The target is large ribosomal subunit protein bL21 from an Anaerolineales bacterium.

Target sequence: MKFAIVESGGKQYRAVEGTTIDVDRLAHEVGKKFDFERVLLVADGDTVSVGTPTVSVKVSATVVDHIKGPKVLSFKYRPKKRIRVRGGNRAHYTRLKIESIG

Starting nanobody, numbered sequentially along the chain: QVQLQESGGGLVQAGDSLRLSCTTSGSTIIPELMGWFRQAPGEEREFGASIYSNGRTNYADSVKGRFTISRDNAKNTVYLQMNSLKAEDTAVYYCAALIPDPDHPNLASLYWGQGTQVTVSS

The two are predicted to dock like this:
């Protein structure tokens, strides 16, 4: 099975052709095709290529959607007054279809 | 913090054998892929051998038949048995591990050790 490790937003993701991954939000419009700037590793059956820092293999993706993760409740505790403050935060992700590796 | 620590390097003569070890700490997750890479002075780091968590191995042509990679998942350790060493095998040997995030299936991070020197004199 062929896969790559790509970097986006300081995180590393497993990319497999024809699959989708959710990365931290990118500024690209839905439908935009692009190549990842940093590809760290490509494994292709019996071979493994690793960059120092990057491999020159191209990994292409298409933006499928921009989504929000689960709402994360925040809770502040002040021992003397026991005040509870609830806020709603949602991480923003971009769903990418991995079009090709190499 | 995930850390990889190589050991077992040293100075040997051509034809000798040497066994490298690399232990992963700071994670309880079994790496899906571990490997050994090497870098000679003035050269790019090159693939030597890799082993998947299921035991499947891959070798560079330059080391096939001489090097054997193995792993002990209970100890989070990968080994490289190097036989019939040649002067051309002189390099810093780096361990690498690809560790998946159990909570985010599309996240996997590549970690590197600091390297261990292997010097083969002719």

All structures and binding outcomes described here are computational predictions, and none has been measured.

## Design 1: L98G

The takeaway for L98G is that predicted binding deteriorates sharply. In the starting design, Leu98 of the binder's CDR3 loop rests against Phe3 and Ile5, two hydrophobic strand residues of the target. Glycine leaves no side chain to cover them, and the mutant cannot be placed on the target reliably. Lost packing and a more flexible backbone are both plausible causes. The starting design remains the current lead.

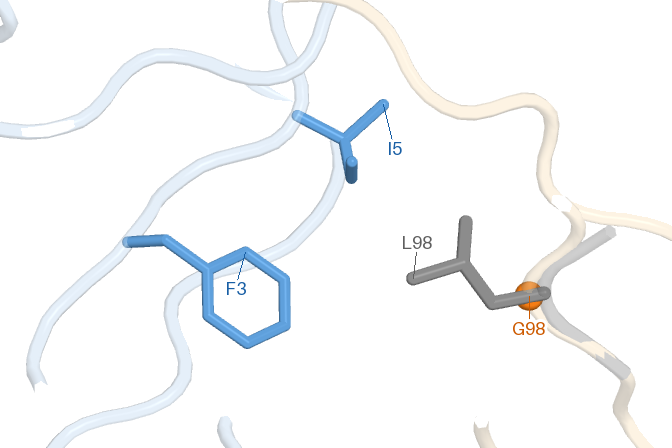
L98G overlaid on the earlier design's pose, with the old side chain in gray, the new residue in orange and target residues Phe3 and Ile5 in blue. These views use one predicted model apiece and draw its polar contacts as dashes; a bond that most other predictions lack is treated as absent in the text.

## Design 2: L107E

Once L107E is in the sequence, affinity is expected to be much higher. Leucine and glutamate at this CDR3 position both lie against the target's Tyr13, and elsewhere the binder's framework residue Phe47 gains a contact with target Thr47. These small changes do not by themselves explain so large a gain. One possibility is that glutamate keeps the packing through its methylene groups while bringing a negative charge near the target's Lys11. This design becomes the current lead.

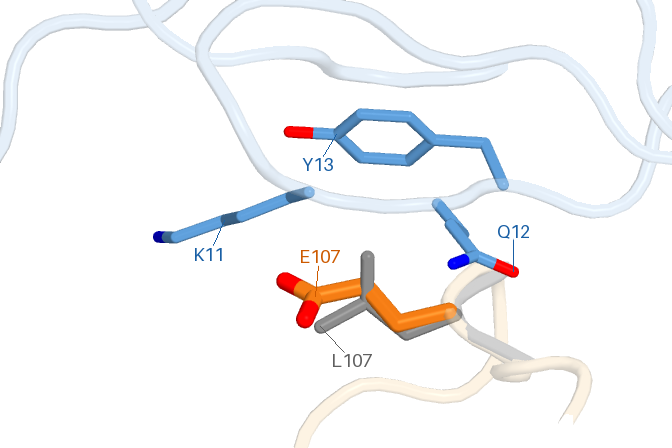
L107E beside target residues Lys11, Gln12 and Tyr13.

## Design 3: N106M

With N106M in the binder, the computed verdict is weaker binding. Asn106 in CDR3 forms a main-chain hydrogen bond with the backbone of the target's Arg14 and leans on its Ile21. Methionine preserves both interactions, although binder Phe47 loses its contact with target Thr47. The local contacts leave the decline unexplained, but a longer, greasier side chain evidently earns nothing from having an isoleucine nearby. The mutation is dropped.

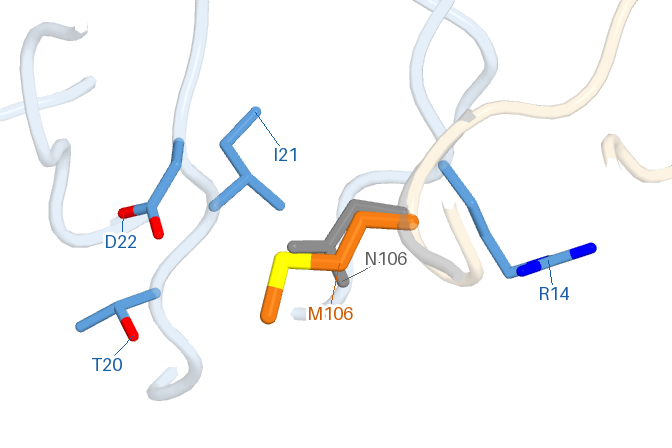
N106M with target residues Arg14, Thr20, Ile21 and Asp22.

## Design 4: Y52P

Y52P is flagged as probably binding much more loosely than the current lead, according to the prediction. Tyr52 in CDR2 sits against the target's Phe3, whereas proline makes no consistent contact with the target. Binder Phe47 also parts from target Thr47. The likely cost is the loss of an aromatic partner for Phe3, and proline may add to it by restricting the backbone of CDR2. Tyr52 stays.

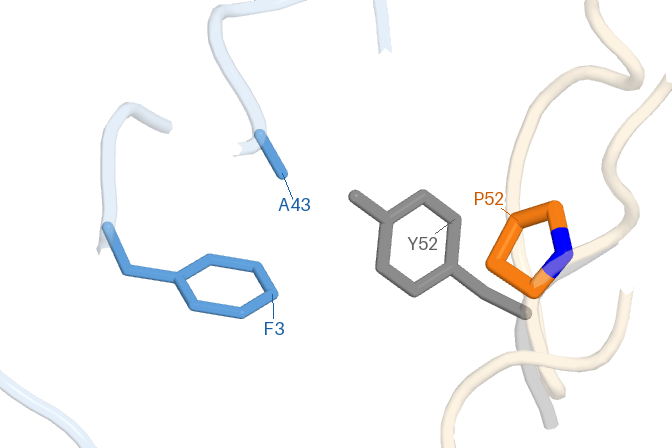
Y52P near target residues Phe3 and Ala43.

## Design 5: E107A

For E107A, the takeaway is a large loss of predicted binding. Glu107 packs against the target's Tyr13, but alanine only grazes that residue and its neighbours Gln12 and Arg14. The binder's Asn106 gains a hydrogen bond to the backbone of target Asp22, while its Phe47 loses target Thr47. Since both leucine and alanine fare much worse than glutamate, position 107 seems to reward a combination of reach and negative charge. The current lead keeps Glu107.

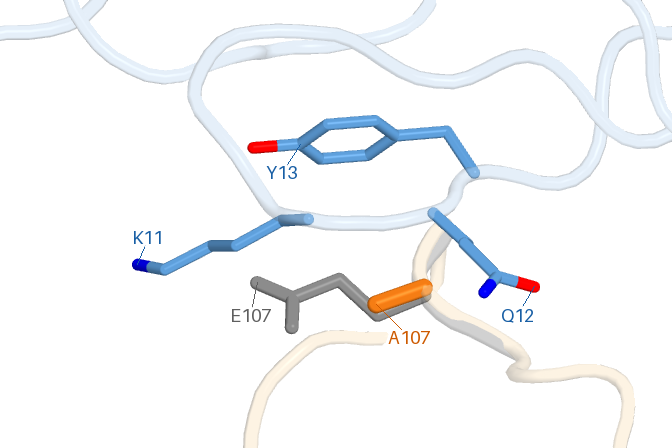
E107A alongside target residues Lys11, Gln12 and Tyr13.

## Design 6: R56H

Once R56H is introduced, modelled affinity is essentially unchanged. Arg56 in CDR2 only brushes the target's Asp46, and histidine has no persistent contact at all. An arginine near an aspartate can look important, but this pair forms no salt bridge in the model, so there is apparently little to lose. The mutation is not carried forward.

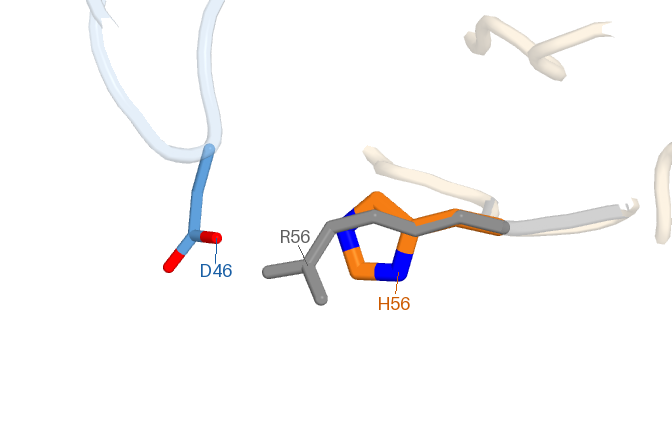
R56H and target residue Asp46.

## Design 7: N106D/A108S

The computed verdict on N106D/A108S is that binding is greatly worsened. In the current lead, these CDR3 residues pair their backbones with a target strand, Asn106 with Arg14 and Ala108 with Gln12. The double mutant has no dependable bound arrangement, so its contacts cannot be read. One mutation adds a charge and the other a hydroxyl group, and this design alone cannot show which is responsible. The pair is set aside.

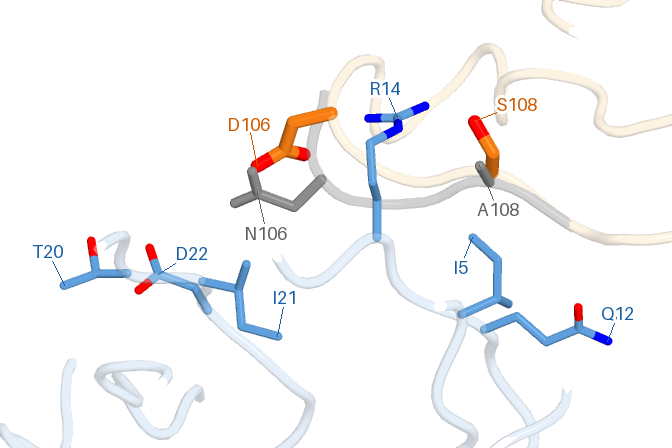
N106D/A108S overlaid on the earlier design's pose, with target residues Ile5, Gln12, Arg14, Thr20, Ile21 and Asp22.

## Design 8: Y52F/S109T

The prediction flags Y52F/S109T as probably looser than the current lead. In CDR2, phenylalanine makes only glancing contact with the target's Phe3, where tyrosine packs properly. In CDR3, threonine settles against target Gln12, which serine scarcely reaches. The contact between binder Phe47 and target Thr47 also disappears. Weaker packing at Phe3 may outweigh the gain at Gln12, though the two mutations are not separated here. Neither is kept.

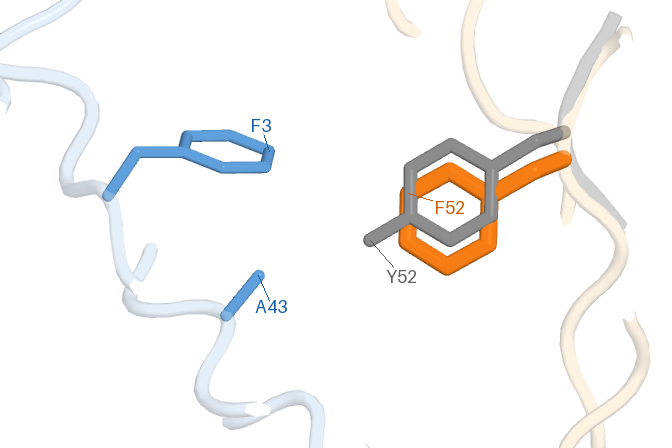
The Y52F mutation with target residues Phe3 and Ala43.

## Design 9: L110V

The takeaway for L110V is that modelled binding deteriorates severely. Leu110 in CDR3 makes a backbone hydrogen bond to the target's Gln12 and packs against its Leu41. Valine retains both and even adds a contact with target Ile5. The losses appear in the binder's framework, where Phe37 leaves target Val48 and Phe47 leaves target Thr47. The shorter, beta-branched side chain may change how the whole nanobody sits, which is a reason to look beyond the mutated residue. Leu110 is retained.

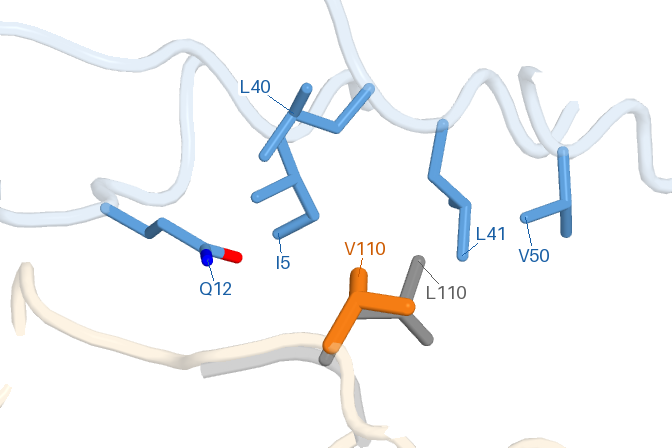
L110V among target residues Ile5, Gln12, Leu40, Leu41 and Val50.

## Design 10: N106D

Once N106D alone is added to the current lead, predicted affinity is higher. Aspartate keeps the main-chain pairing with the target's Arg14 and the packing against its Ile21, and adds a hydrogen bond to the backbone of its Asp22. That bond may help, although it comes with two negative charges close together. This design becomes the current lead, carrying N106D/L107E.

The result also clarifies design 7, which differs from this one only by A108S. The serine is therefore the damaging mutation in that pair, at least in the presence of Asp106.

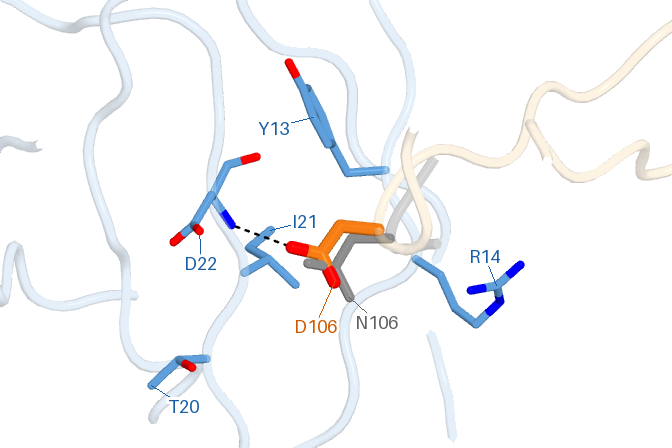
N106D beside target residues Tyr13, Arg14, Thr20, Ile21 and Asp22.

## Design 11: A108L

With A108L in the binder, the verdict is far weaker predicted binding. Ala108 pairs its backbone with that of the target's Gln12, and with leucine in its place no convincing complex emerges. Both a small polar replacement and a large hydrophobic one have now fared badly. A reasonable inference is that close backbone pairing leaves a tight space suited to a plain methyl group. Ala108 stays.

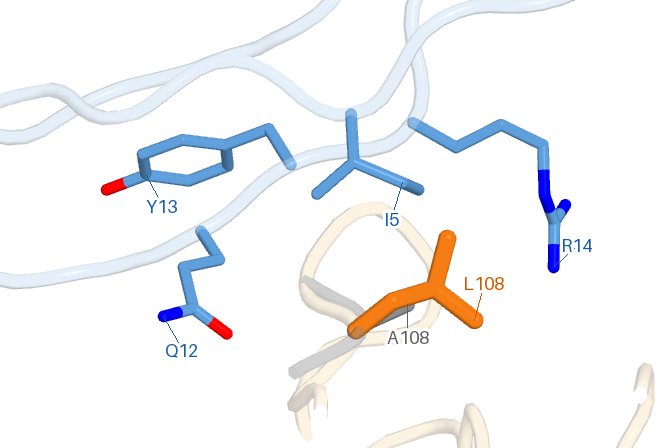
A108L with target residues Ile5, Gln12, Tyr13 and Arg14.

## Design 12: N58D

N58D is flagged in the prediction as probably much looser than the current lead. Asn58 in CDR2 lies against the target's Asp46, a loop residue, and the aspartate mutant finds no well-defined position on the target. Because the two side chains are nearly the same shape, repulsion from Asp46 is the likeliest explanation. The same substitution helps at position 106, so its effect depends on the surroundings. The current lead keeps Asn58.

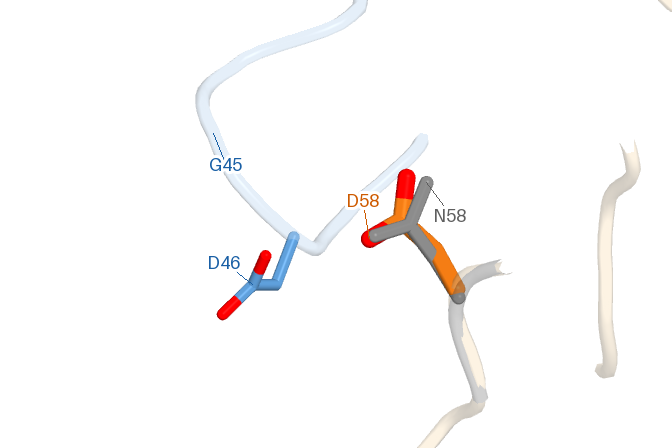
N58D overlaid on the earlier design's pose, with target residues Gly45 and Asp46.

## Design 13: L33W/L98I

For L33W/L98I, the takeaway is that computed binding improves. Leu33 in CDR1 hardly reaches the target's Phe3, whereas tryptophan covers both Phe3 and Leu41. In CDR3, isoleucine preserves the contacts of Leu98 with target Phe3 and Ile5 and also reaches Leu41. Elsewhere, binder Asn58 gains packing against target Gly45 and a hydrogen bond to Asp46, while binder Phe47 exchanges target Thr47 for Asp46.

Fuller burial of the hydrophobic patch probably underlies the gain, but neither mutation can be credited alone. Both join N106D/L107E in the current lead.

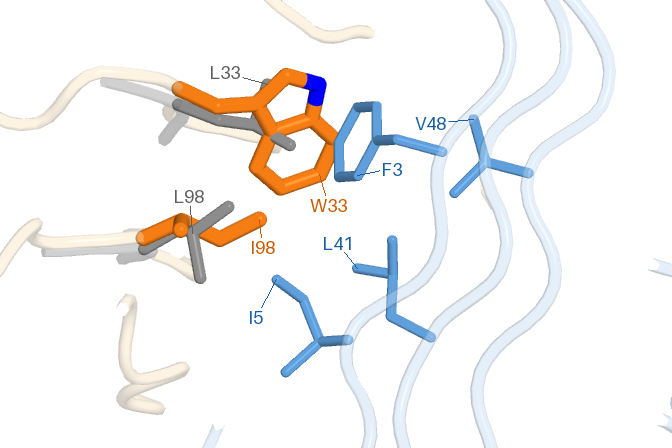
L33W/L98I with target residues Phe3, Ile5, Leu41 and Val48.

## Design 14: D106G

Once D106G is in the sequence, affinity is expected to stay about the same. Glycine keeps the main-chain bond to the target's Arg14 but gives up the packing against Ile21 and the hydrogen bond to Asp22. Nearby, binder His104 loses its bond to the Asp22 backbone and its contact with target Tyr93, and binder Pro105 loses its bond to Arg14. Relief of the charge repulsion with Asp22 may offset these losses. The current lead retains Asp106.

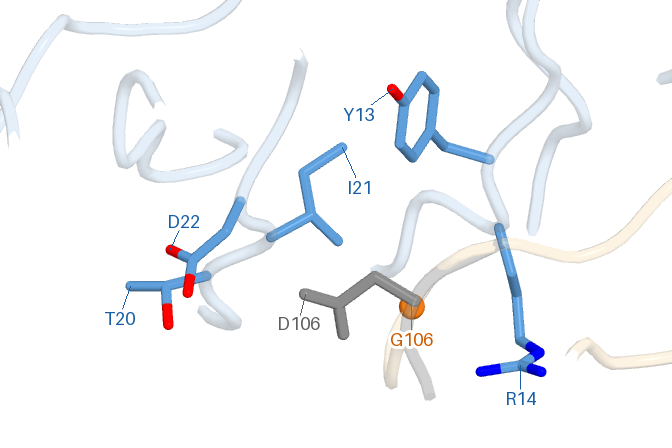
D106G near target residues Tyr13, Arg14, Thr20, Ile21 and Asp22.

## Design 15: D106N/S109N

The modelled verdict on D106N/S109N is that binding holds steady. Asn106 keeps the contacts with the target's Arg14 and Ile21, shedding both the hydrogen bond to Asp22 and the repulsion from it. Asn109 only skims target Gln12, against which Ser109 packs in the current lead. Binder Glu107, which by now forms a salt bridge with target Lys11, reduces that interaction to simple packing. The contacts do not explain why reversing N106D costs so little here; the other mutations may alter its value. Neither change is adopted.

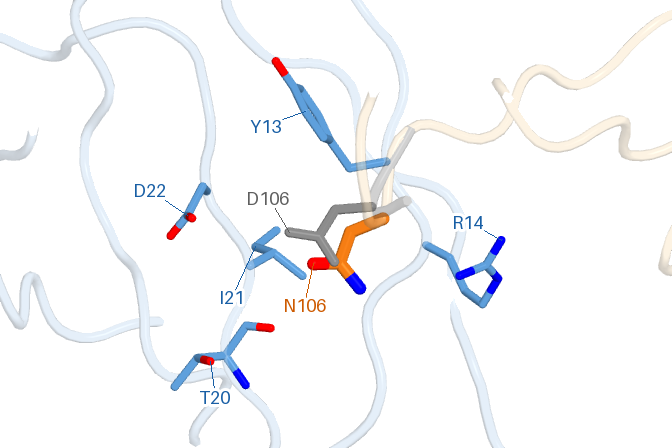
The D106N mutation with target residues Tyr13, Arg14, Thr20, Ile21 and Asp22.

## Design 16: S109K

S109K is flagged as probably indistinguishable from the current lead in predicted affinity. Serine and lysine both rest against the target's Gln12, and no other contact changes. Side chains in an extended backbone alternate in direction, so position 109 may have room that its neighbour Ala108 lacks. The mutation is not kept.

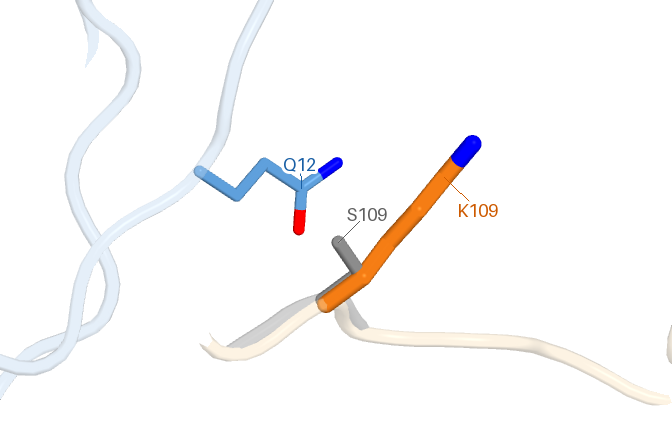
S109K beside target residue Gln12.

## The final design

The best design overall is design 13, which carries L33W/L98I/N106D/L107E. It is predicted to bind far better than the starting nanobody, and its interface is modelled with confidence.

Final sequence: QVQLQESGGGLVQAGDSLRLSCTTSGSTIIPEWMGWFRQAPGEEREFGASIYSNGRTNYADSVKGRFTISRDNAKNTVYLQMNSLKAEDTAVYYCAAIIPDPDHPDEASLYWGQGTQVTVSS

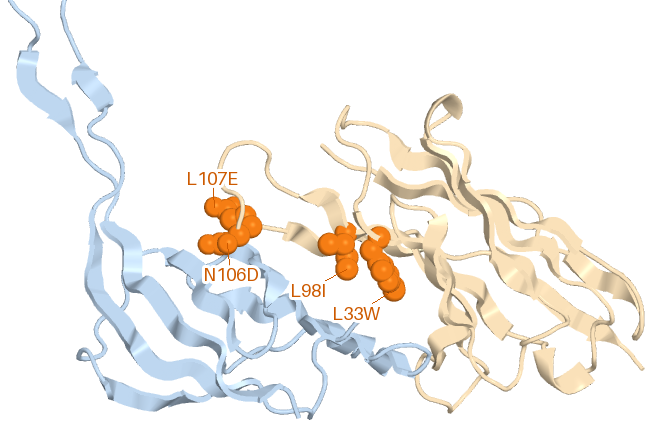
The whole final complex, with the target in pale blue, the binder in pale orange and the side chains that differ from the start as orange spheres.

## What this target wants from a binder

The predictions favor generous hydrophobic cover for the target's Phe3, Ile5 and Leu41. The binder supplies it with Trp33 and Ile98, tested together, alongside Tyr52 and Leu110. Glycine at 98, proline at 52 and valine at 110 are all strongly disfavored. Framework residues Phe37, Phe47 and Trp112 extend the cover to target Val48 and Val50, although they are never varied.

They also favor a CDR3 whose backbone pairs with the target's Gln12 and Arg14. Binder position 108 does best as alanine, with serine and leucine to be avoided, and position 107 as glutamate, which reaches target Tyr13 and Lys11. Position 106 is more permissive: aspartate helps in one background and glycine matches it in another, while methionine does worse than asparagine.

Near the target's Asp46, the predictions favor neutral, hydrogen-bonding Asn58 over an acidic replacement, with binder Lys64 providing a complementary charge. Binder positions 56 and 109 appear to matter less, accepting histidine and lysine respectively with little change in predicted binding.